User: Which surface of the target, a HicA family toxin from a type II toxin-antitoxin system, does this nanobody cover?

Target: MSRKLPRITGKDLVKALQRADFRIVRIKGSHYHLYHDEKEVLVTIPVHSGKILAPKTLKCILKAAGISLDELDNLL

Starting nanobody: EVQLVESGGGLVQPGGSLTLSCAASGFTVSGYTMAWYRQAPGKKRELVAGIFPDGGTVYMDSVKGRFTISRDNAKNSVYLQMNSLRAEDTAVYYCAAQDQYGGGYTYWGQGTLVTVSS

A model of the two together, with the target as the first chain:
């Protein structure tokens, strides 16, 4: 069980959420919009080539997505 | 206090049109991902349409081309224009607001009933 936020890019997070049954419903510029049918949530992930997500941004996205840190570790 | 109040539901014949409204208070709709969901009796609630802060939209396949989500920032409101209505569109329609940058909560209205029947 990890208590620390991983250092990942937005692209890494998109892939992780897709493994958790989120699907991409819209891409606009640097923003990827994903939806999860069972969780009933739309989340937006900023994707900038090679850029690690700011810790607050990652925390907010995970909270909105209903994904725990332990779940995220298993999806990376 | 975040509040969403839906209105505009009612009885309409197949092929008809209806406009749903969602008035928001306690936040600015342009800063949130806003969505319409619907739940038919005995069925799971499903996404109908969403509008993102940048104004972009998404639609589920079953309503694409028939429904239009829109936002009026001056009235702090979101709308769902429903055209070419079918019996299978009968449901309680819910407005939802996704707070990705605050607490991560999804806020729900109380719902408005749309009945499509002859």
């Amino acid at each position: 069980m990890s208590r620390k936020l991983p250092r990942i890019t937005g692209k890494d997070l998109v892939k992780a959420l897709q493994r958790a049954d989120f699907r991409i419903v819209r891409i606009k510029g640097s923003h990827y919009h994903l939806y999860h049918d069972e969780k009933e949530v739309l989340v937006t992930i900023p994707v900038h080539s090679g850029k690690i997500l700011a810790p607050k941004t990652l925390k907010c996205i995970l909270k909105a997505a209903g994904i725990s840190l332990d779940e995220l570790d298993n999806l990376l | 206090e975040v509040q969403l109040v839906e209105s505009g539901g009612g009885l309409v014949q197949p092929g008809g049109s209806l406009t749903l409204s969602c008035a928001a208070s306690g936040f600015t709709v342009s800063g949130y991902t806003m969505a319409w969901y619907r739940q038919a009796p005995g069925k799971k609630r499903e996404l109908v349409a969403g509008i993102f802060p940048d104004g972009g939209t998404v639609y589920m396949d079953s309503v694409k081309g028939r429904f239009t989500i829109s936002r009026d920032n001056a009235k702090n409101s979101v709308y769902l224009q429903m055209n070419s209505l079918r019996a299978e569109d009968t449901a309680v329609y819910y407005c939802a607001a996704q707070d990705q940058y605050g607490g991560g909560y999804t806020y729900w209205g109380q719902g408005t009933l749309v009945t499509v029947s002859s």

Reply: It covers several beta strands, a loop and part of a helix, a surface that mixes hydrophobic and charged side chains. Every structure and every effect on binding described here is computed, not measured. Numbering runs sequentially along each chain, without an antibody scheme. Each mutant is built on and compared with the baseline, the best design so far.

User: What do Y32K in CDR1 and Y105K in CDR3 do?

Reply: Neither tyrosine has a steady target contact. Predicted affinity is lower. The lysines find no partner either, but binder Q100 loses its packing and backbone hydrogen bond with target T44, against which binder Y101 now rests. The effect seems indirect, perhaps through CDR3's shape.

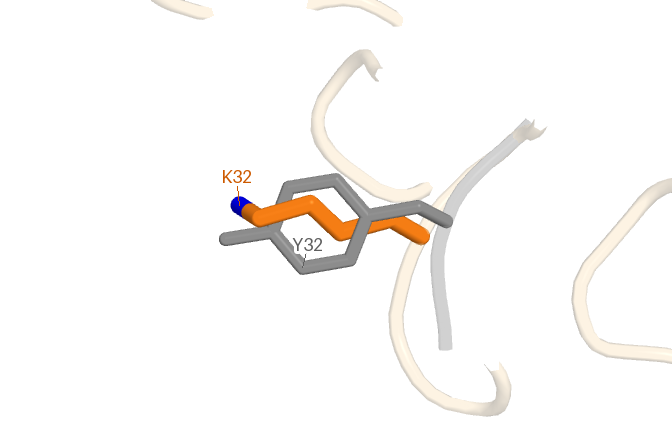
Y32K is shown with the old side chain gray and the new orange; target residues, blue in close-ups, are too distant to appear. The close-ups each come from a single predicted structure, whose polar contacts are dashed; the text goes by what most predictions agree on, which may be fewer bonds.

User: And G31S in CDR1 with Y101F in CDR3?

Reply: G31 makes no lasting contact, and Y101 grazes target C60. Predicted affinity is essentially unchanged, so the baseline stays. The new residues behave like the old, suggesting that the tyrosine hydroxyl matters little.

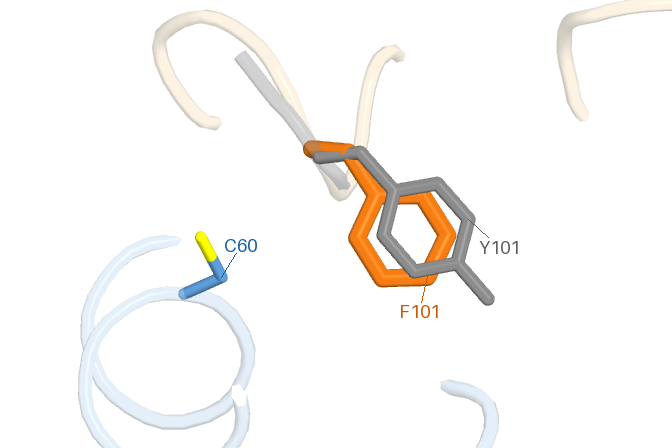
Y101F appears beside target C60.

User: What about G56Y in CDR2 with G102W in CDR3?

Reply: G56 brushes target R26, while G102 has no regular partner. Predicted affinity is far lower, and no reliable binding pose emerges. Large rings replacing glycines may crowd the interface or restrict the loops.

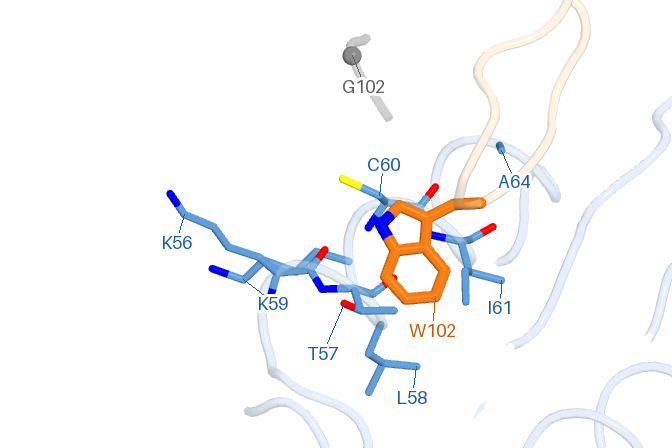
G102W is overlaid on the baseline pose, near target residues including C60, I61 and A64.

User: How do Y101L, G103P and T106N fare, all in CDR3?

Reply: The original residues lightly touch target C60, K63 and V41, respectively. This mutant has much lower predicted affinity. L101 packs against target C60, P103 skims target K63 and A64, and N106 has no steady contact. Those contacts do not explain the drop, though proline might distort the loop.

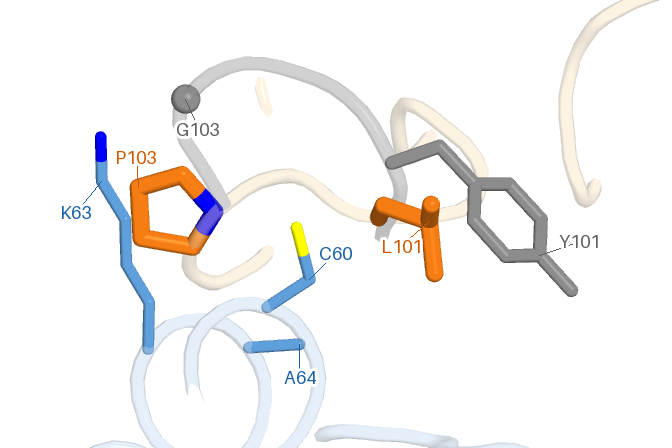
Y101L and G103P are drawn with target C60, K63 and A64.

User: What does F52E do alone?

Reply: F52, in CDR2, lies against target R26, H33 and L42. With glutamate, predicted affinity is far lower. The binder cannot be placed confidently, probably because a small charged group cannot replace the ring's broad packing, even with an arginine nearby.

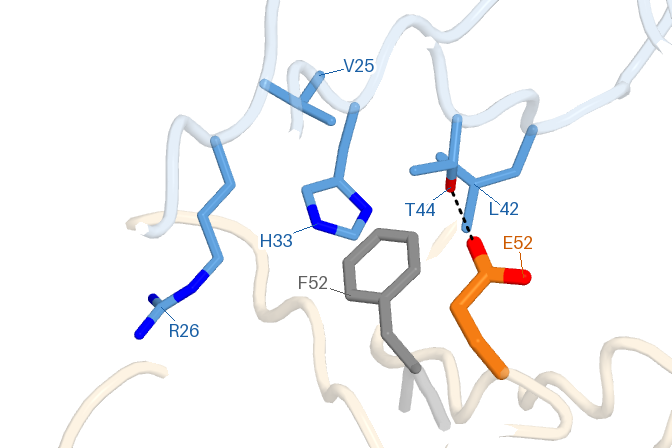
F52E is shown among target V25, R26, H33, L42 and T44.

User: And V58A in CDR2 with Q100L in CDR3?

Reply: V58 rests on target V25 and R26. Q100 hydrogen-bonds to the backbone of target T44 and packs against target T44 and A64. Predicted affinity is much lower, with no dependable pose. Alanine offers less surface and leucine's side chain cannot hydrogen-bond, so either could be responsible.

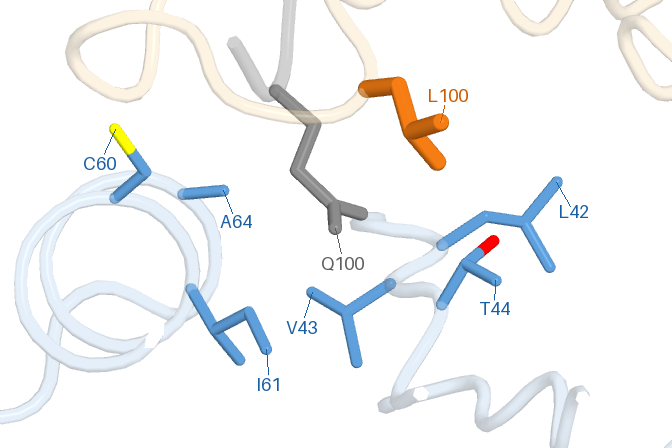
Q100L appears with target residues including T44, I61 and A64.

User: What happens with Q98H and Y101S in CDR3?

Reply: Q98 packs against target V41, and Y101 just reaches target C60. Predicted affinity is higher, and both substitutions enter the baseline. H98 contacts target L42 as well as V41, while S101 still grazes target C60. The flat histidine ring may cover this hydrophobic patch better, although its effect is not separated from the serine's.

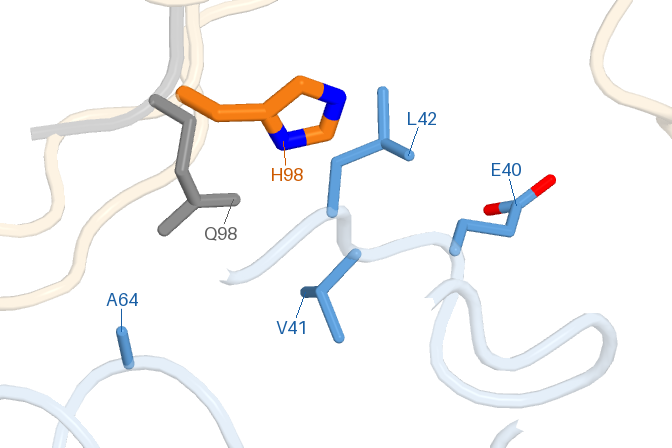
Q98H is drawn with target E40, V41, L42 and A64.

User: What about V58W in CDR2 with H98I and G103Q in CDR3?

Reply: V58 meets target V25 and R26, H98 covers target V41 and L42, and G103 brushes target K63. The combination gives far lower predicted affinity. W58 keeps only target V25, I98 merely skims target L42, and Q103 still brushes K63. Binder Q100 gains target V43, but binder T33 loses target L42, and framework R45 and W108 stop packing against target E40. The new shapes may unseat the binder from the strands.

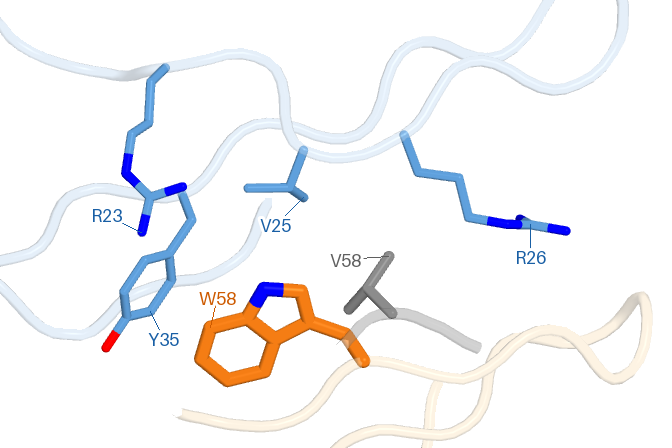
V58W is shown near target R23, V25, R26 and Y35.

User: How does F52Q compare?

Reply: The baseline's ring sits against target R26, H33 and L42. Predicted affinity is much lower. Q52 packs against and hydrogen-bonds to target H33 and T44, and binder V58 also reaches H33. However, binder D54 loses its salt bridge to target R26, and binder Y37 and Q100 lose packing against target E40 and T44, respectively. New hydrogen bonds apparently cannot make up for the ring.

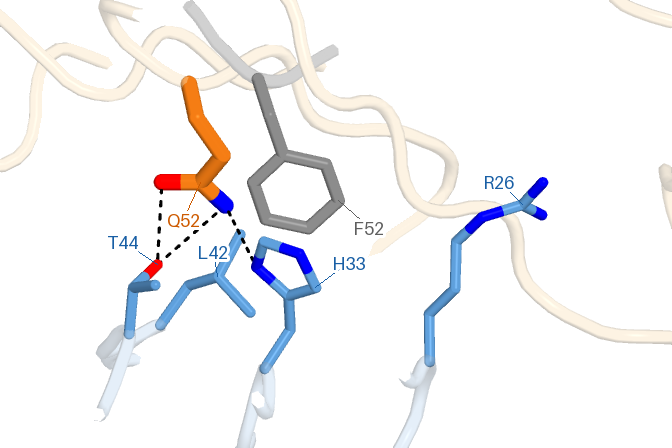
F52Q appears with target R26, H33, L42 and T44.

User: And G56Y in CDR2 with Q100Y and T106K in CDR3?

Reply: G56 grazes target R26, Q100 holds target T44 and A64, and T106 skims target E40 and V41. Predicted affinity comes out far lower. Y56 packs against target R26 and K106 hydrogen-bonds to the backbone of target E40, but Y100 only brushes target L42 and T44. The pose shifts, separating binder L47, V58 and H98 from target L42, R26 and V41, respectively. These losses likely outweigh the gains.

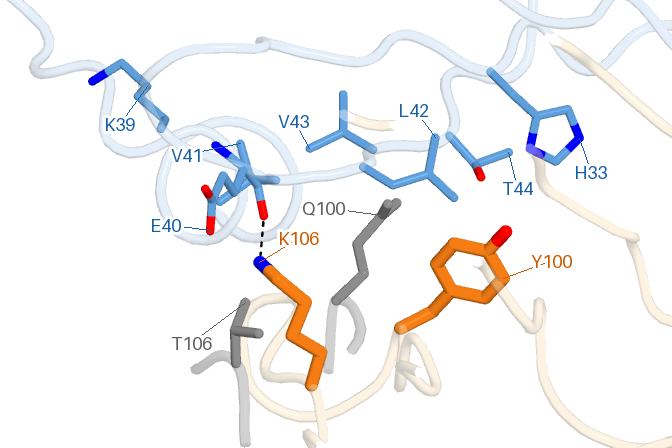
Q100Y and T106K are drawn with target residues including E40, L42 and T44.

User: What does F52R do?

Reply: It replaces the ring touching target R26, H33 and L42 with a long, positive side chain. Predicted affinity is far lower, and the pose is uncertain. Lost aromatic packing is a plausible cause, perhaps compounded by repulsion from target R26 and K28.

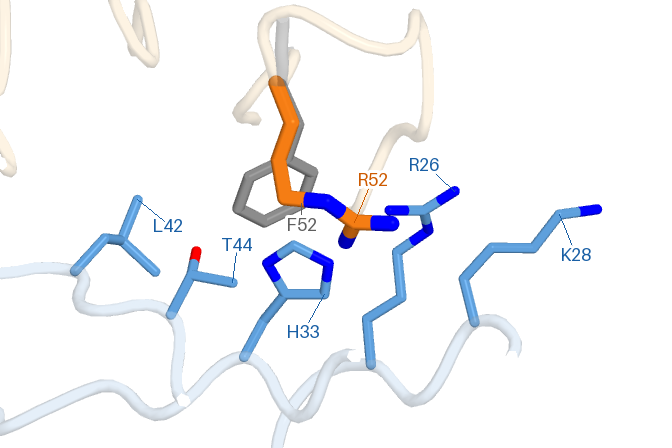
F52R is overlaid on the baseline pose beside target R26, K28, H33, L42 and T44.

User: What about D54E in CDR2 with Q100W and S101V in CDR3?

Reply: D54 forms a salt bridge with target R26, Q100 engages target T44 and A64, and S101 grazes target C60. The mutant's predicted affinity is much lower. E54 and V101 preserve their predecessors' contacts, while W100 retains only packing against target T44. The missing backbone hydrogen bond is a likely contributor.

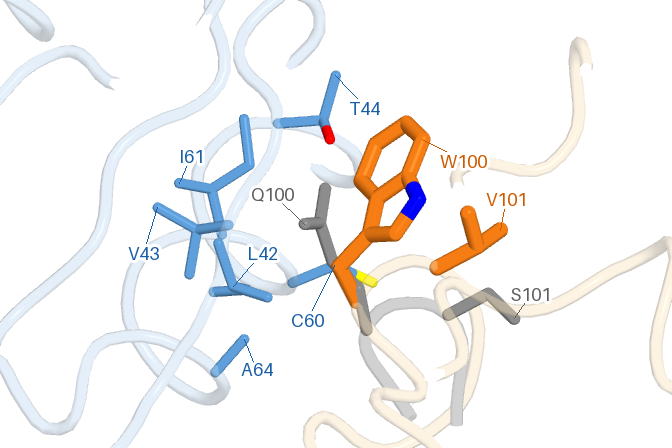
Q100W and S101V appear with target residues including T44, C60 and A64.

User: And T28S and G31T in CDR1, together with Q100L?

Reply: Of these positions, only Q100 steadily contacts the target, at T44 and A64. Predicted affinity is far lower. S28 and T31 remain unengaged, and L100 only skims target T44 and C60. This suggests that the site needs glutamine's polar amide, though the CDR1 substitutions could contribute.

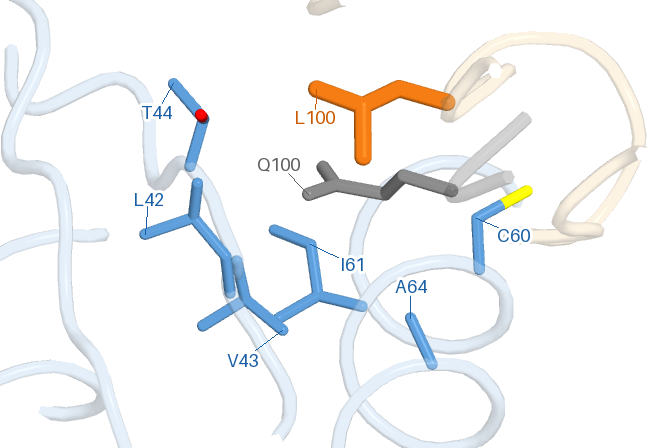
Q100L is shown near target residues including T44 and C60.

User: What happens with D54G in CDR2 and G104N in CDR3?

Reply: D54 pairs with target R26, and G104 lightly touches target K63 and A64. Together the substitutions leave predicted affinity much lower, without a trustworthy pose. Glycine cannot form the salt bridge, and asparagine may fit poorly beside the helix.

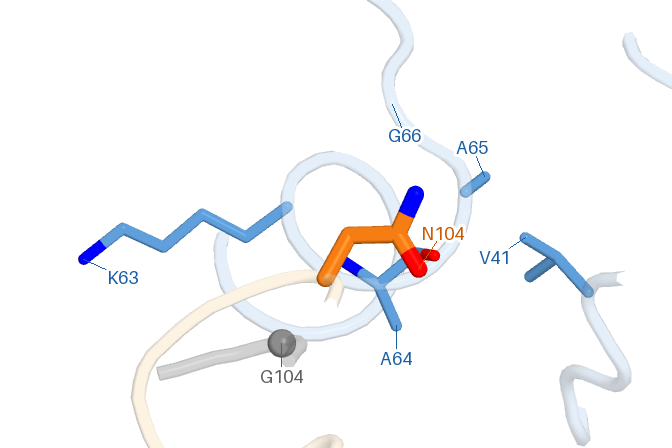
G104N is drawn with target residues including V41, K63 and A64.

User: How does Y105T fare?

Reply: This CDR3 tyrosine has no steady target contact. Predicted affinity is higher, so T105 joins the baseline. Threonine has no partner either, but binder Q100 gains packing against target V43. The substitution may help the loop settle against the strand.

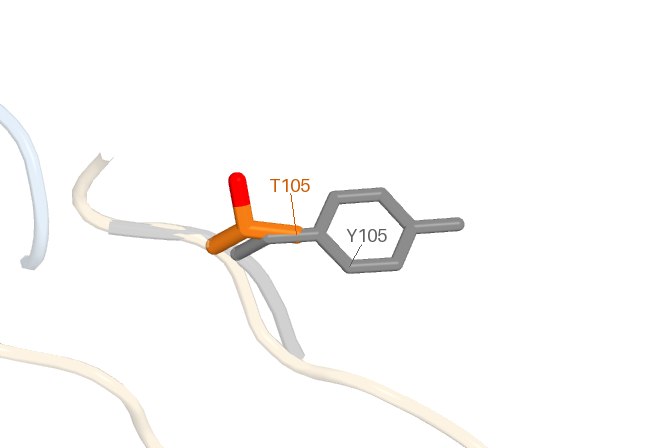
Y105T is shown with no target residue close enough to draw.

User: What about G31S, P53I and T105R, one in each CDR?

Reply: None of the three old residues consistently touches the target. This mutant has higher predicted affinity and becomes the baseline. The new residues make no steady contacts, and binder V58 loses its packing against target R26, so the contacts do not explain the gain. Replacing the proline between binder F52 and D54 might relax CDR2, but no mutant isolates that.

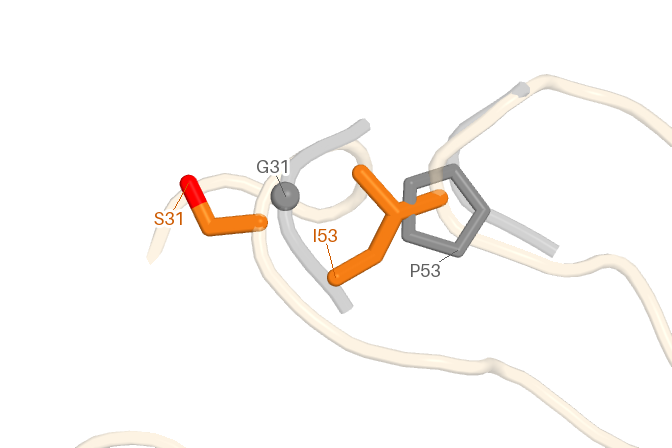
G31S and P53I appear with no target residue in range.

User: And G104Y in CDR3?

Reply: G104 skims target K63 and A64. Predicted affinity is lower. Y104 packs against target K63, but framework Y37 loses its hydrogen bond to the backbone of target E40. Added bulk at the helix may disturb the fit elsewhere.

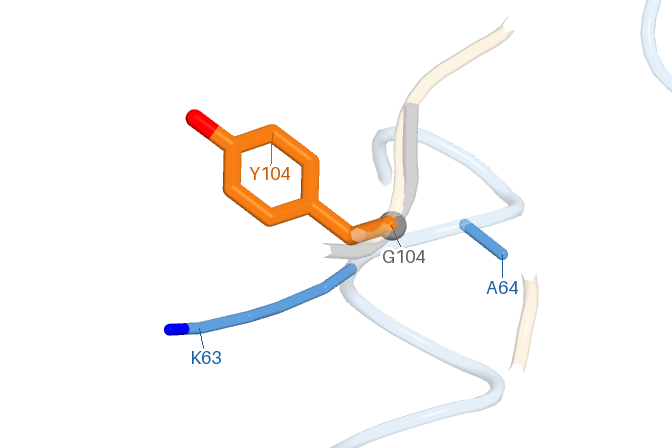
G104Y is drawn beside target K63 and A64.

User: What if Q100V accompanies G104Y?

Reply: In this baseline, Q100 hydrogen-bonds to the backbone of target T44 and packs against target T44, I61 and A64, while G104 brushes the helix. Predicted affinity is far lower. Y104 again meets target K63, but V100 only grazes target L42. Since G104Y alone costs less, valine probably adds to the loss, being short and lacking an amide.

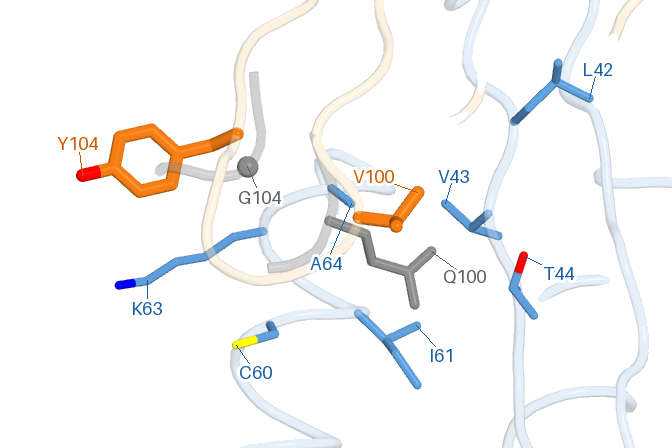
Q100V and G104Y appear with target residues including L42, T44 and K63.

User: What does G56R in CDR2 do?

Reply: G56 makes only glancing contact with target R26. With arginine, predicted affinity is much lower. R56 presses against target R26 and K28, both positive like itself. The backbone of binder T57 gains a hydrogen bond to target R26, but binder D54 loses its salt bridge there. Repulsion and the broken ion pair likely explain the result.

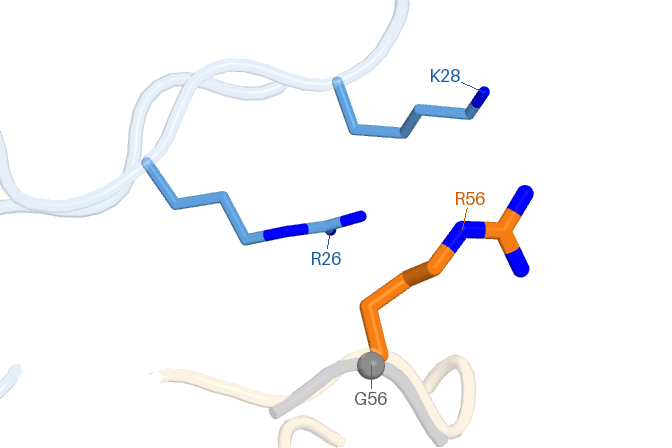
G56R is shown with target R26 and K28.

User: Which design is best overall?

Reply: It carries G31S, P53I, Q98H, Y101S and Y105R relative to the start. Its predicted affinity is far higher than the starting nanobody's, and its interface is modelled with confidence.

Final nanobody: EVQLVESGGGLVQPGGSLTLSCAASGFTVSSYTMAWYRQAPGKKRELVAGIFIDGGTVYMDSVKGRFTISRDNAKNSVYLQMNSLRAEDTAVYYCAAHDQSGGGRTYWGQGTLVTVSS

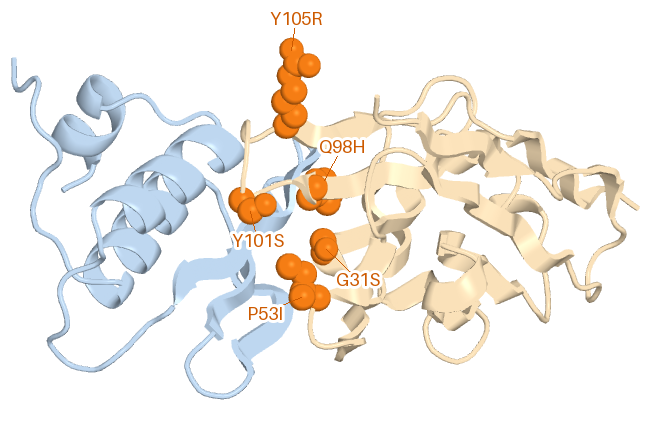
The whole complex shows the target in pale blue and the binder in pale orange, with side chains that differ from the start as orange spheres.

User: What does this target want from a binder?

Reply: The predictions favor an aromatic F52 against target R26, H33 and L42, and an acidic D54 paired with target R26. They also favor Q100, whose amide can reach the backbone of target T44: every mutant replacing it has far lower predicted affinity, though none changes it alone. Binder H98 covers target V41 and L42, and the compact V58 covers target V25.

Other contacts are never varied here. Binder T33 and L47 rest on target L42, binder Y37 on target Y35 and E40, and binder W108 on E40 too. The positive K44 and R45 of the framework pair with target E38 and E40.

The predictions disfavor polar or charged replacements at binder position 52, positive charge at 56 and bulk at 104, and no mutant replacing the glycine at 56, 102, 103 or 104 does well. They favor keeping the central contacts intact while adjusting nearby loop positions, such as 105, that make no steady contact with the target.